# Shaping a minibinder against a Halococcus peroxiredoxin

The target is a thioredoxin-dependent peroxiredoxin from Halococcus, a member of an enzyme family that reduces peroxides. Its binding site spans two helical stretches and an adjoining loop, rich in aspartate and glutamate.

Target sequence: MPQVGQTAPAFSLQNQDGESVSLSEFEGQRTVLYFYPKAGTEGCTIEANNFGDAFDEFEQHDAQVLGVSTDSVADLAAFRDDEELPFTLLSDEDGSVAEKYDSAGDGTALRNTFVIGPNGDIEAVYEDVSPGEHAEQVLDDVAAREVA

Starting minibinder, 81 residues: SAAARIVRRYIRKSKDPKMKKILRKLLKRVENVDDETAISKIFKENRKKYKGADAEGQAHWSVLRKAIRAAKRAVKKAAKQ

Co-folded model of the target and the binder:
């Protein structure tokens, strides 16, 4: 498990539009990297909508939201369109990025979240999260770090 | 405006008269808006309004959040052209 204070494992994945996105693109701002099992399921939809509802506030704190699952680009595009999600979804079909973050389950990603600071170092780790309150929990954390 | 075109589409597809009324109020607020920040403020106001709503309010919020998100995306896309 990547720990607070360690450099976040690098990656490059395709987003919901088939475009390559690398973690290094977000240097200088905070990144909320959350893993989830499967696009379109009830828990994953609740979590995504809660991050989506908070997304403007994350941007106000100079933070990006990246959701990672083992779904295909096409499935992520459908998920984005069905819910009108405003943030980036990343396709980790072979689970290699989930493995780097100790977030690989049995064919799907585990529900873990990493807050990555402007320097690329991990600032917080949330393991085995509950979808209902997680996005607000992370937003409060990010807001507190900006003030302090 | 790009936002107004999106909201009119949501009005046409809605079969609930109360939802149509809500969407028409949104349409008036975005009719001449070409600024993502203004749409973000509208989103925040409505999210707060529907916090803790009953089942009917939650159903209305589910449609309204999508309409506002889609409108914001349309404004962003138009600004890049």
């Amino acid at each position: 498990m990547p720990q607070v204070g360690q450099t976040a494992p690098a990656f490059s994945l395709q987003n919901q539009d088939g475009e390559s996105v690398s973690l290094s693109e977000f240097e200088g701002q905070r990144t909320v990297l959350y893993f989830y099992p499967k696009a379109g399921t009830e828990g994953c939809t609740i979590e995504a909508n809660n991050f989506g509802d908070a997304f403007d506030e994350f941007e106000q704190h100079d933070a990006q939201v990246l959701g990672v699952s083992t779904d295909s680009v096409a499935d992520l595009a459908a998920f984005r369109d069905d819910e009108e999600l405003p943030f980036t979804l990343l396709s980790d079909e072979d689970g290699s990025v989930a493995e780097k973050y100790d977030s690989a389950g049995d064919g799907t990603a585990l529900r873990n979240t990493f807050v990555i600071g402007p320097n690329g170092d991990i600032e917080a780790v949330y393991e085995d999260v509950s979808p209902g309150e997680h996005a607000e929990q992370v937003l409060d954390d990010v807001a507190a770090r900006e003030v302090a | 405006s790009a936002a107004a075109r999106i909201v009119r589409r949501y009005i046409r597809k809605s079969k609930d008269p109360k939802m149509k009324k809500i969407l028409r109020k949104l349409l008036k607020r975005v009719e001449n808006v070409d600024d993502e920040t203004a749409i973000s403020k509208i989103f925040k106001e409505n999210r707060k309004k529907y916090k803790g709503a009953d089942a009917e309010g939650q159903a209305h919020w589910s449609v309204l959040r999508k309409a506002i998100r889609a409108a914001k995306r349309a404004v962003k896309k138009a600004a890049k052209q």

All structures and binding outcomes here are computed predictions, and none comes from an assay.

The starting binder presents helices 3 and 4 to the site. Its Phe43, Arg47, Arg65 and Arg69 surround target Asp53, while its Lys66, Arg69, Ala70 and Arg73 meet the stretch around target Glu84. Each candidate is made from the best design so far, the incumbent, and compared with it. Residues belong to the binder unless marked as the target's.

## 1. Lys51His + Arg69Asn + Ala70Gln

The predicted consequence of Lys51His + Arg69Asn + Ala70Gln is greatly weakened binding. In the incumbent, Arg69 forms a salt bridge with target Asp53 and hydrogen-bonds to target Asn49 and the backbone of target Glu83. Ala70 rests against target Glu84, while Lys51 has no stable contact. The candidate cannot be placed reliably, plausibly because a short, neutral asparagine cannot span arginine's network, although the other mutations may contribute.

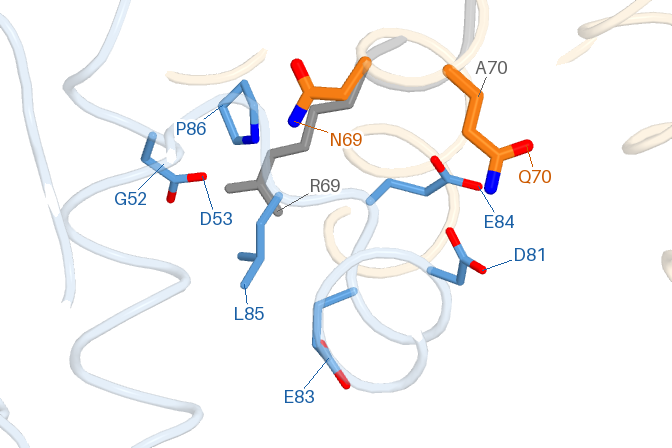
Arg69Asn and Ala70Gln are overlaid on the incumbent's pose near target Asp53, Glu83 and Glu84, with old side chains gray, new ones orange and target residues blue. The close-ups each come from a single predicted structure, whose polar contacts are dashed; the description keeps to bonds found in a majority of the models.

## 2. Tyr10Leu + Arg47Glu + Arg69Ala

Here Tyr10Leu + Arg47Glu + Arg69Ala is examined. Predicted binding is sharply diminished, and no dependable pose emerges. Tyr10 only grazes target Glu84, but Arg47 pairs with target Glu57 and hydrogen-bonds to the backbone of target Asp53. Reversing that charge while truncating Arg69 probably exchanges attraction for repulsion.

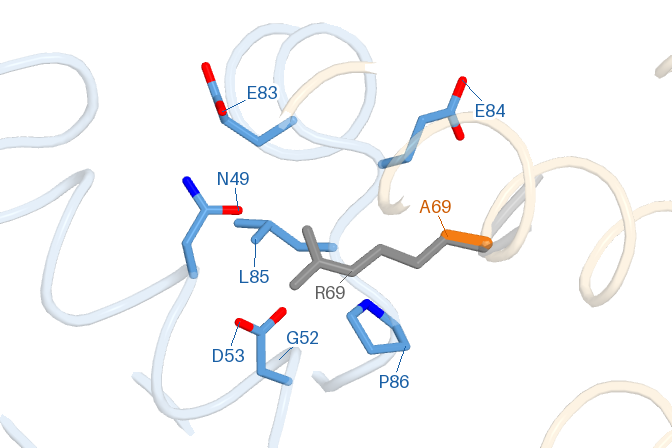
Arg69Ala is overlaid on the incumbent's pose near target Asn49, Asp53 and Glu83.

## 3. Lys41Tyr + Trp61Arg + Arg73Lys

For Lys41Tyr + Trp61Arg + Arg73Lys, the prediction is that binding is far down. In the incumbent, Lys41 has no lasting contact, Trp61 brushes target Asp53, and Arg73 engages target Glu84 and the backbone of target Leu85. The new pose is uncertain. Net charge is unchanged, which suggests that side-chain shape and charge placement matter.

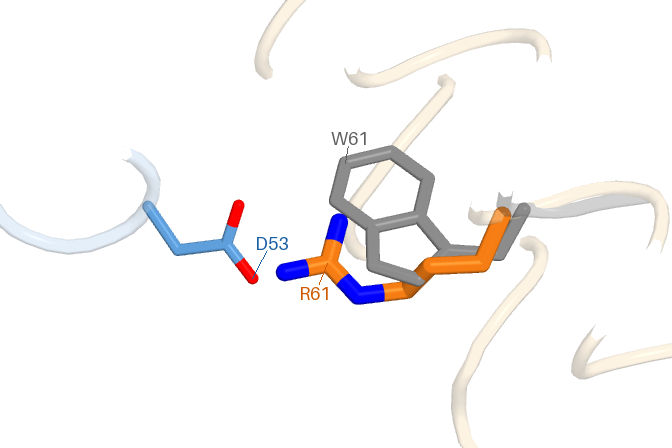
Trp61Arg is overlaid on the incumbent's pose beside target Asp53.

## 4. Arg47Ala + Arg65Tyr

After Arg47Ala + Arg65Tyr, the binder is expected to bind much more loosely, with no settled pose. Arg65 lies against target Asn49 and forms a salt bridge with target Asp53, as Arg47 does with target Glu57. Neither replacement is charged, so losing these ion pairs is the likely cause.

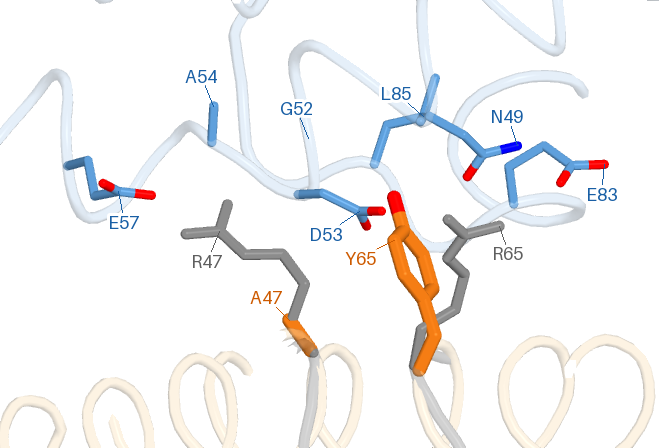
Arg65Tyr and Arg47Ala are overlaid on the incumbent's pose near target Asn49, Asp53 and Glu57.

## 5. Lys48Ala + Ala55Lys + Ser62Asp

Carrying Lys48Ala + Ala55Lys + Ser62Asp, the binder forms a stronger predicted interaction than the incumbent does. Position 48 lies in helix 3 and the others in helix 4. None touches the target consistently before or after, so contacts do not explain the gain. This candidate becomes the incumbent.

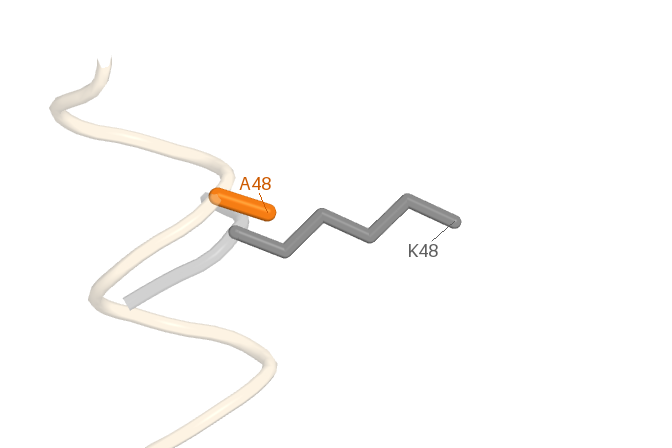
Lys48Ala is shown, with no target residue near enough to draw.

## 6. Lys44Met + Arg47Glu + Trp61Tyr

The computed consequence of Lys44Met + Arg47Glu + Trp61Tyr is severely weakened binding, without a reliable pose. Lys44 skims target Asp56, Glu57 and Gln60, and Trp61 lightly meets target Asp53. As in candidate 2, glutamate at position 47 would face the carboxylates that arginine attracts, though its effect is again not isolated.

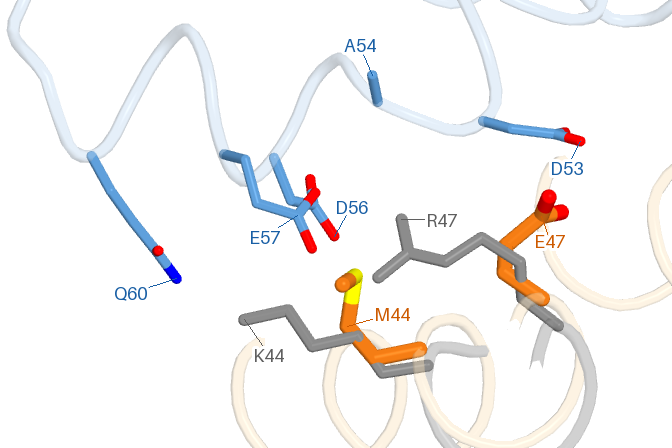
Arg47Glu and Lys44Met are overlaid on the incumbent's pose near target Asp53, Asp56 and Glu57.

## 7. Ile6Ala + Asn32Lys + Asn46Tyr

Here Ile6Ala + Asn32Lys + Asn46Tyr is examined. Modelled binding is enhanced. These positions, in helix 1, a loop and helix 3 respectively, make no persistent target contact in either design. An effect on the binder's own fold is conceivable, but the contacts offer no explanation. All three mutations are carried forward.

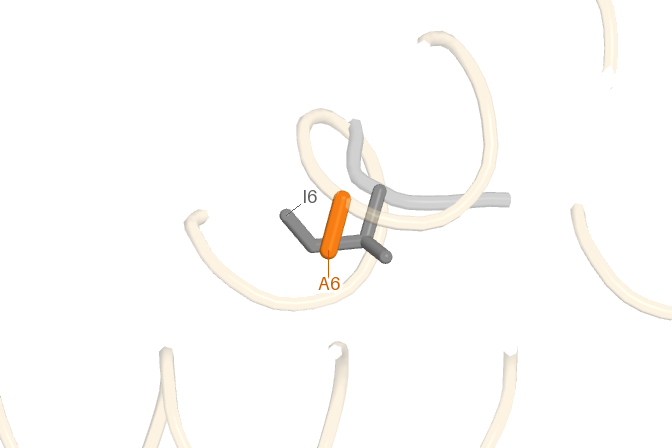
Ile6Ala is shown, with no target residue within drawing range.

## 8. Glu45Gln + Lys49Ala + Gln58Glu

For Glu45Gln + Lys49Ala + Gln58Glu, the prediction is that binding is down. Neither the old nor the new side chains, in helices 3 and 4, hold onto the target. Elsewhere, Lys51 gains a salt bridge to target Asp53, which leaves the decline unexplained: an added contact does not guarantee a better design.

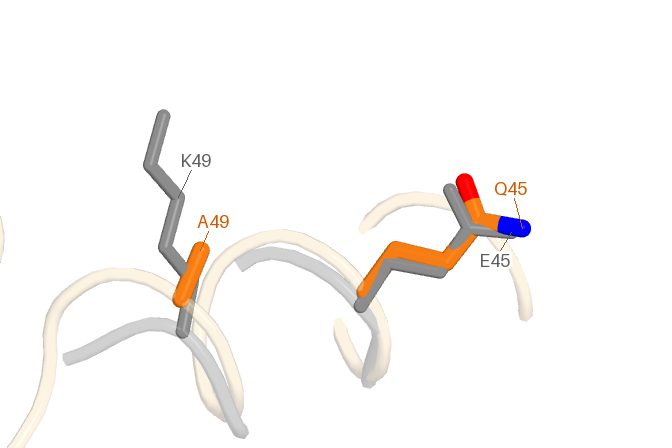
Glu45Gln and Lys49Ala are shown, with no target residue close enough to include.

## 9. Thr37Ser + Glu45Gln

After Thr37Ser + Glu45Gln, the binder is expected to bind more loosely. Both helix 3 positions lack stable target contacts before and after. Elsewhere, Arg73 gains a salt bridge to target Asp81, while Lys66 loses its packing against target Glu84. This exchange does not clearly account for the result.

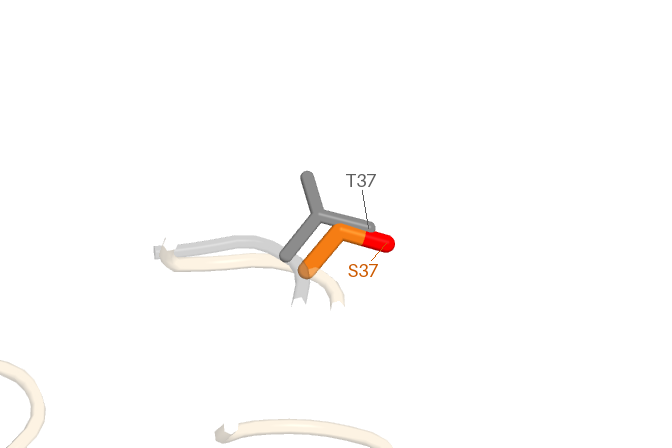
Thr37Ser is shown, with no target residue near enough to draw.

## 10. Lys44Asp + Lys66Arg + Arg73Pro

Carrying Lys44Asp + Lys66Arg + Arg73Pro, the binder forms a far weaker predicted interaction than the incumbent does, and its placement is uncertain. In the incumbent, Lys66 pairs with target Glu83 and Arg73 with target Glu84. Proline removes the latter charge and may distort helix 4, while Asp44 would bring negative charge toward target Asp56 and Glu57. The milder Lys66Arg cannot be judged separately.

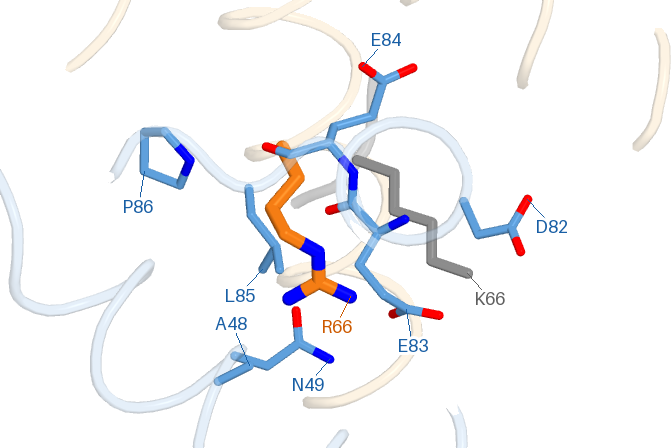
Lys66Arg is overlaid on the incumbent's pose near target Asp82, Glu83 and Glu84.

## 11. Arg69Asn + Ala70Arg + Arg73Gln

The predicted consequence of Arg69Asn + Ala70Arg + Arg73Gln is much weaker binding, with no trustworthy pose. Neutral amides replace the arginines that pair with target Asp53 and Glu84. A new arginine at position 70 apparently cannot compensate, perhaps because it is crowded where alanine fits against target Glu84.

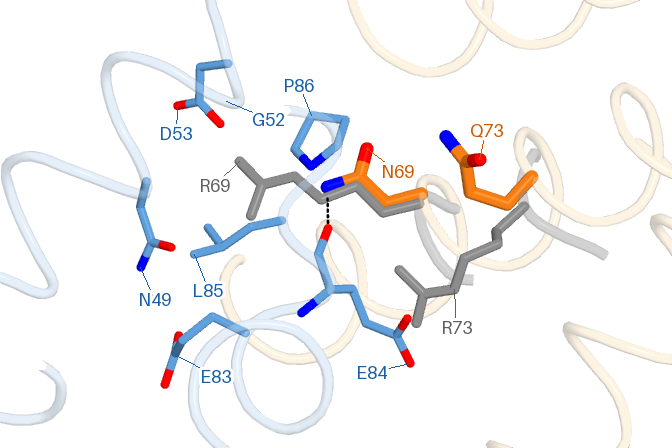
Arg69Asn and Arg73Gln are shown with target Asn49, Asp53 and Glu84.

## 12. Phe43Met + Ala70Leu + Arg73Phe

Here Phe43Met + Ala70Leu + Arg73Phe is examined. Computed binding is greatly diminished, and the pose is unresolved. Removing Arg73 would relieve its proximity to the like-charged target Arg80, but sacrifices the salt bridge to target Glu84. Bulky hydrophobic groups probably suit that carboxylate poorly, and flexible methionine may not reproduce the packing of Phe43 against target Asp53.

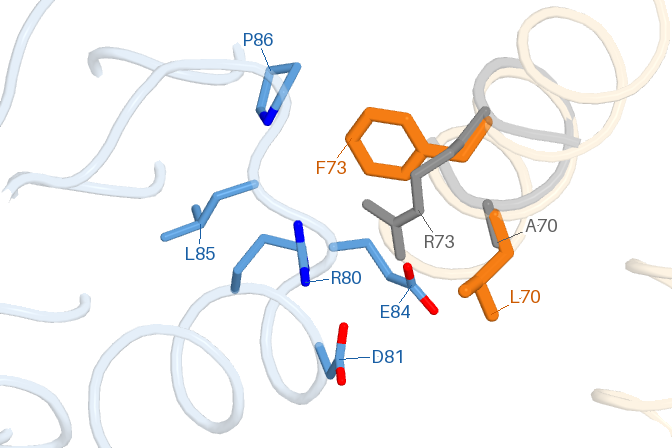
Arg73Phe and Ala70Leu are overlaid on the incumbent's pose near target Arg80, Asp81 and Glu84.

## 13. Glu45Gln + Gln58Glu

For Glu45Gln + Gln58Glu, the prediction is that binding is up. Neither position engages the target directly, but Lys51 gains a hydrogen bond to target Asn50 and a salt bridge to target Asp53, which also accepts a new hydrogen bond from Trp61. Moving a negative charge within the binder may help orient these side chains. Both mutations join the incumbent.

Candidate 8 differs only by Lys49Ala, so that mutation is unfavorable in this background, despite Lys49 having no regular target contact.

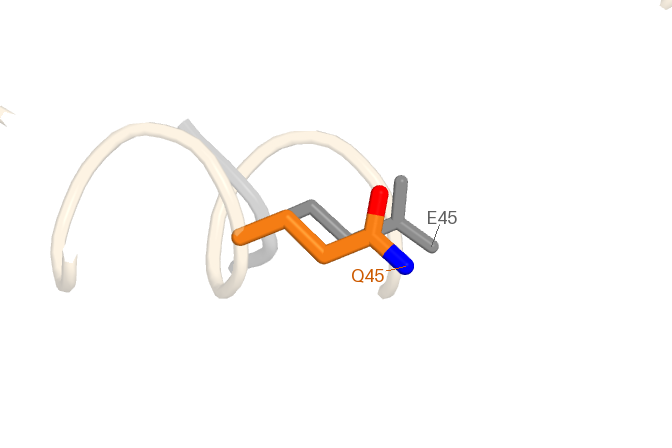
Glu45Gln is shown, with no target residue within drawing range.

## 14. Phe43Leu + Lys51Arg

After Phe43Leu + Lys51Arg, the binder is expected to bind far more loosely, with no well-defined pose. Both original residues press against target Asp53, and Lys51 also reaches target Asn50. Leucine keeps hydrophobicity and arginine keeps charge, so the fit here seems to depend on shape at one or both positions.

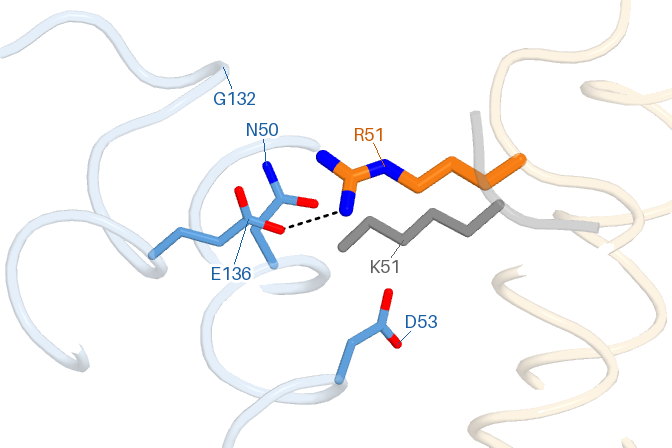
Lys51Arg is shown with target Asn50, Asp53, Gly132 and Glu136.

## 15. Arg9Lys + Lys32Asn + Lys49Ala

Carrying Arg9Lys + Lys32Asn + Lys49Ala, the binder forms a much weaker modelled interaction than the incumbent does. No mutated position has a sustained target contact, yet Lys51 loses its bonds to target Asn50 and Asp53, and Trp61 loses its hydrogen bond to the latter. Given candidates 8 and 13, Lys49Ala is the leading suspect, perhaps by unsettling the nearby loop bearing Lys51.

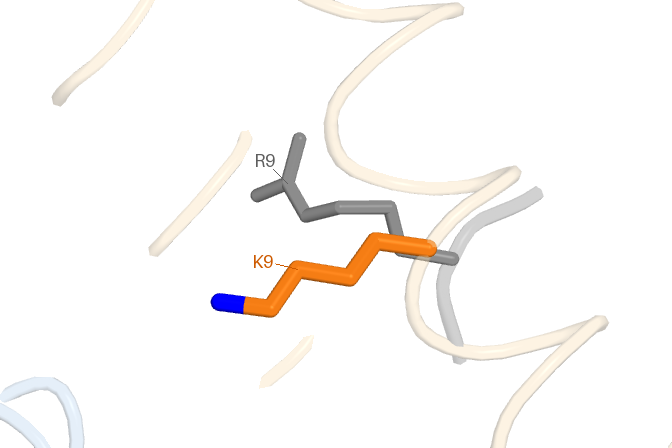
Arg9Lys is shown, with no target residue close enough to include.

## 16. Arg9Lys + Lys32Asn + Thr37Ser

The predicted consequence of Arg9Lys + Lys32Asn + Thr37Ser is roughly preserved binding. Lys9 in helix 1 just reaches target Glu84, while positions 32 and 37 remain unengaged. The mutations shared with candidate 15 are tolerated here, which further implicates Lys49Ala. The incumbent stays.

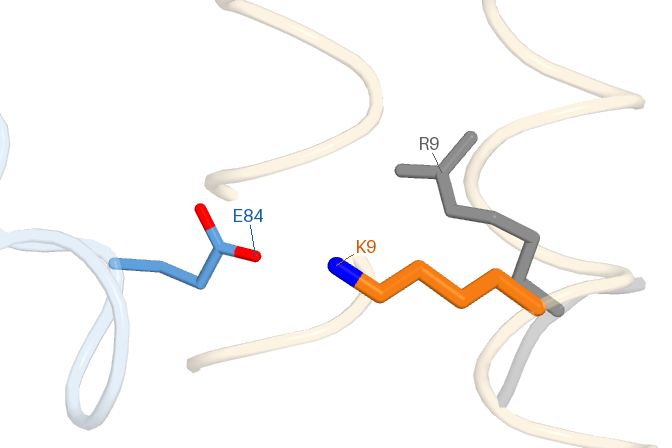
Arg9Lys is shown beside target Glu84.

## What this target wants from a binder

The best design is candidate 13, predicted to bind far better than the start and with a confidently modelled interface. It carries Ile6Ala + Asn32Lys + Glu45Gln + Asn46Tyr + Lys48Ala + Ala55Lys + Gln58Glu + Ser62Asp.

Final sequence: SAAARAVRRYIRKSKDPKMKKILRKLLKRVEKVDDETAISKIFKQYRAKYKGADKEGEAHWDVLRKAIRAAKRAVKKAAKQ

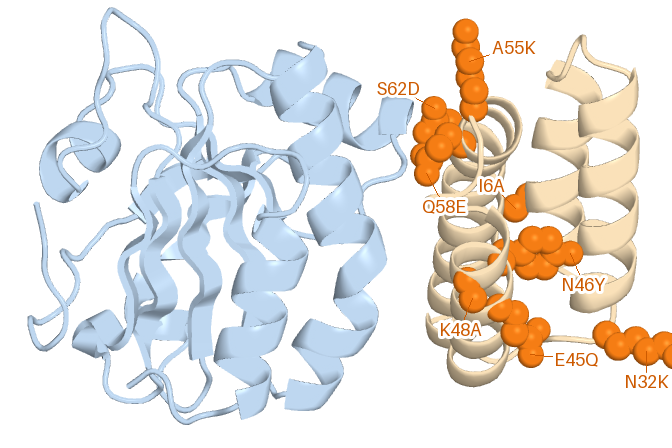
The final complex shows the target in pale blue and the binder in pale orange, with side chains that differ from the start as orange spheres.

The predictions favor long, positive side chains placed precisely against the target's carboxylates. Target Asp53 is the hub, pairing with Lys51, Arg65 and Arg69 and flanked by the aromatic Phe43 and Trp61. On one side, Lys44 and Arg47 pair with target Glu57, while Lys72 and the small, polar Ser40 meet target Asp56. On the other, Lys66 pairs with target Glu83, and Arg73 with target Asp81 and Glu84. Target Glu84 also takes a hydrogen bond from Tyr10 and lies against the compact Ala70.

The predictions disfavor neutralizing or reversing the interface's positive charges, and removing Lys49. Bulk at position 70, proline in helix 4 and even conservative interface swaps also warrant caution, although each appears only alongside other mutations. Every predicted gain comes from positions without stable target contacts, which favors keeping the charged and aromatic face intact while varying the residues around it.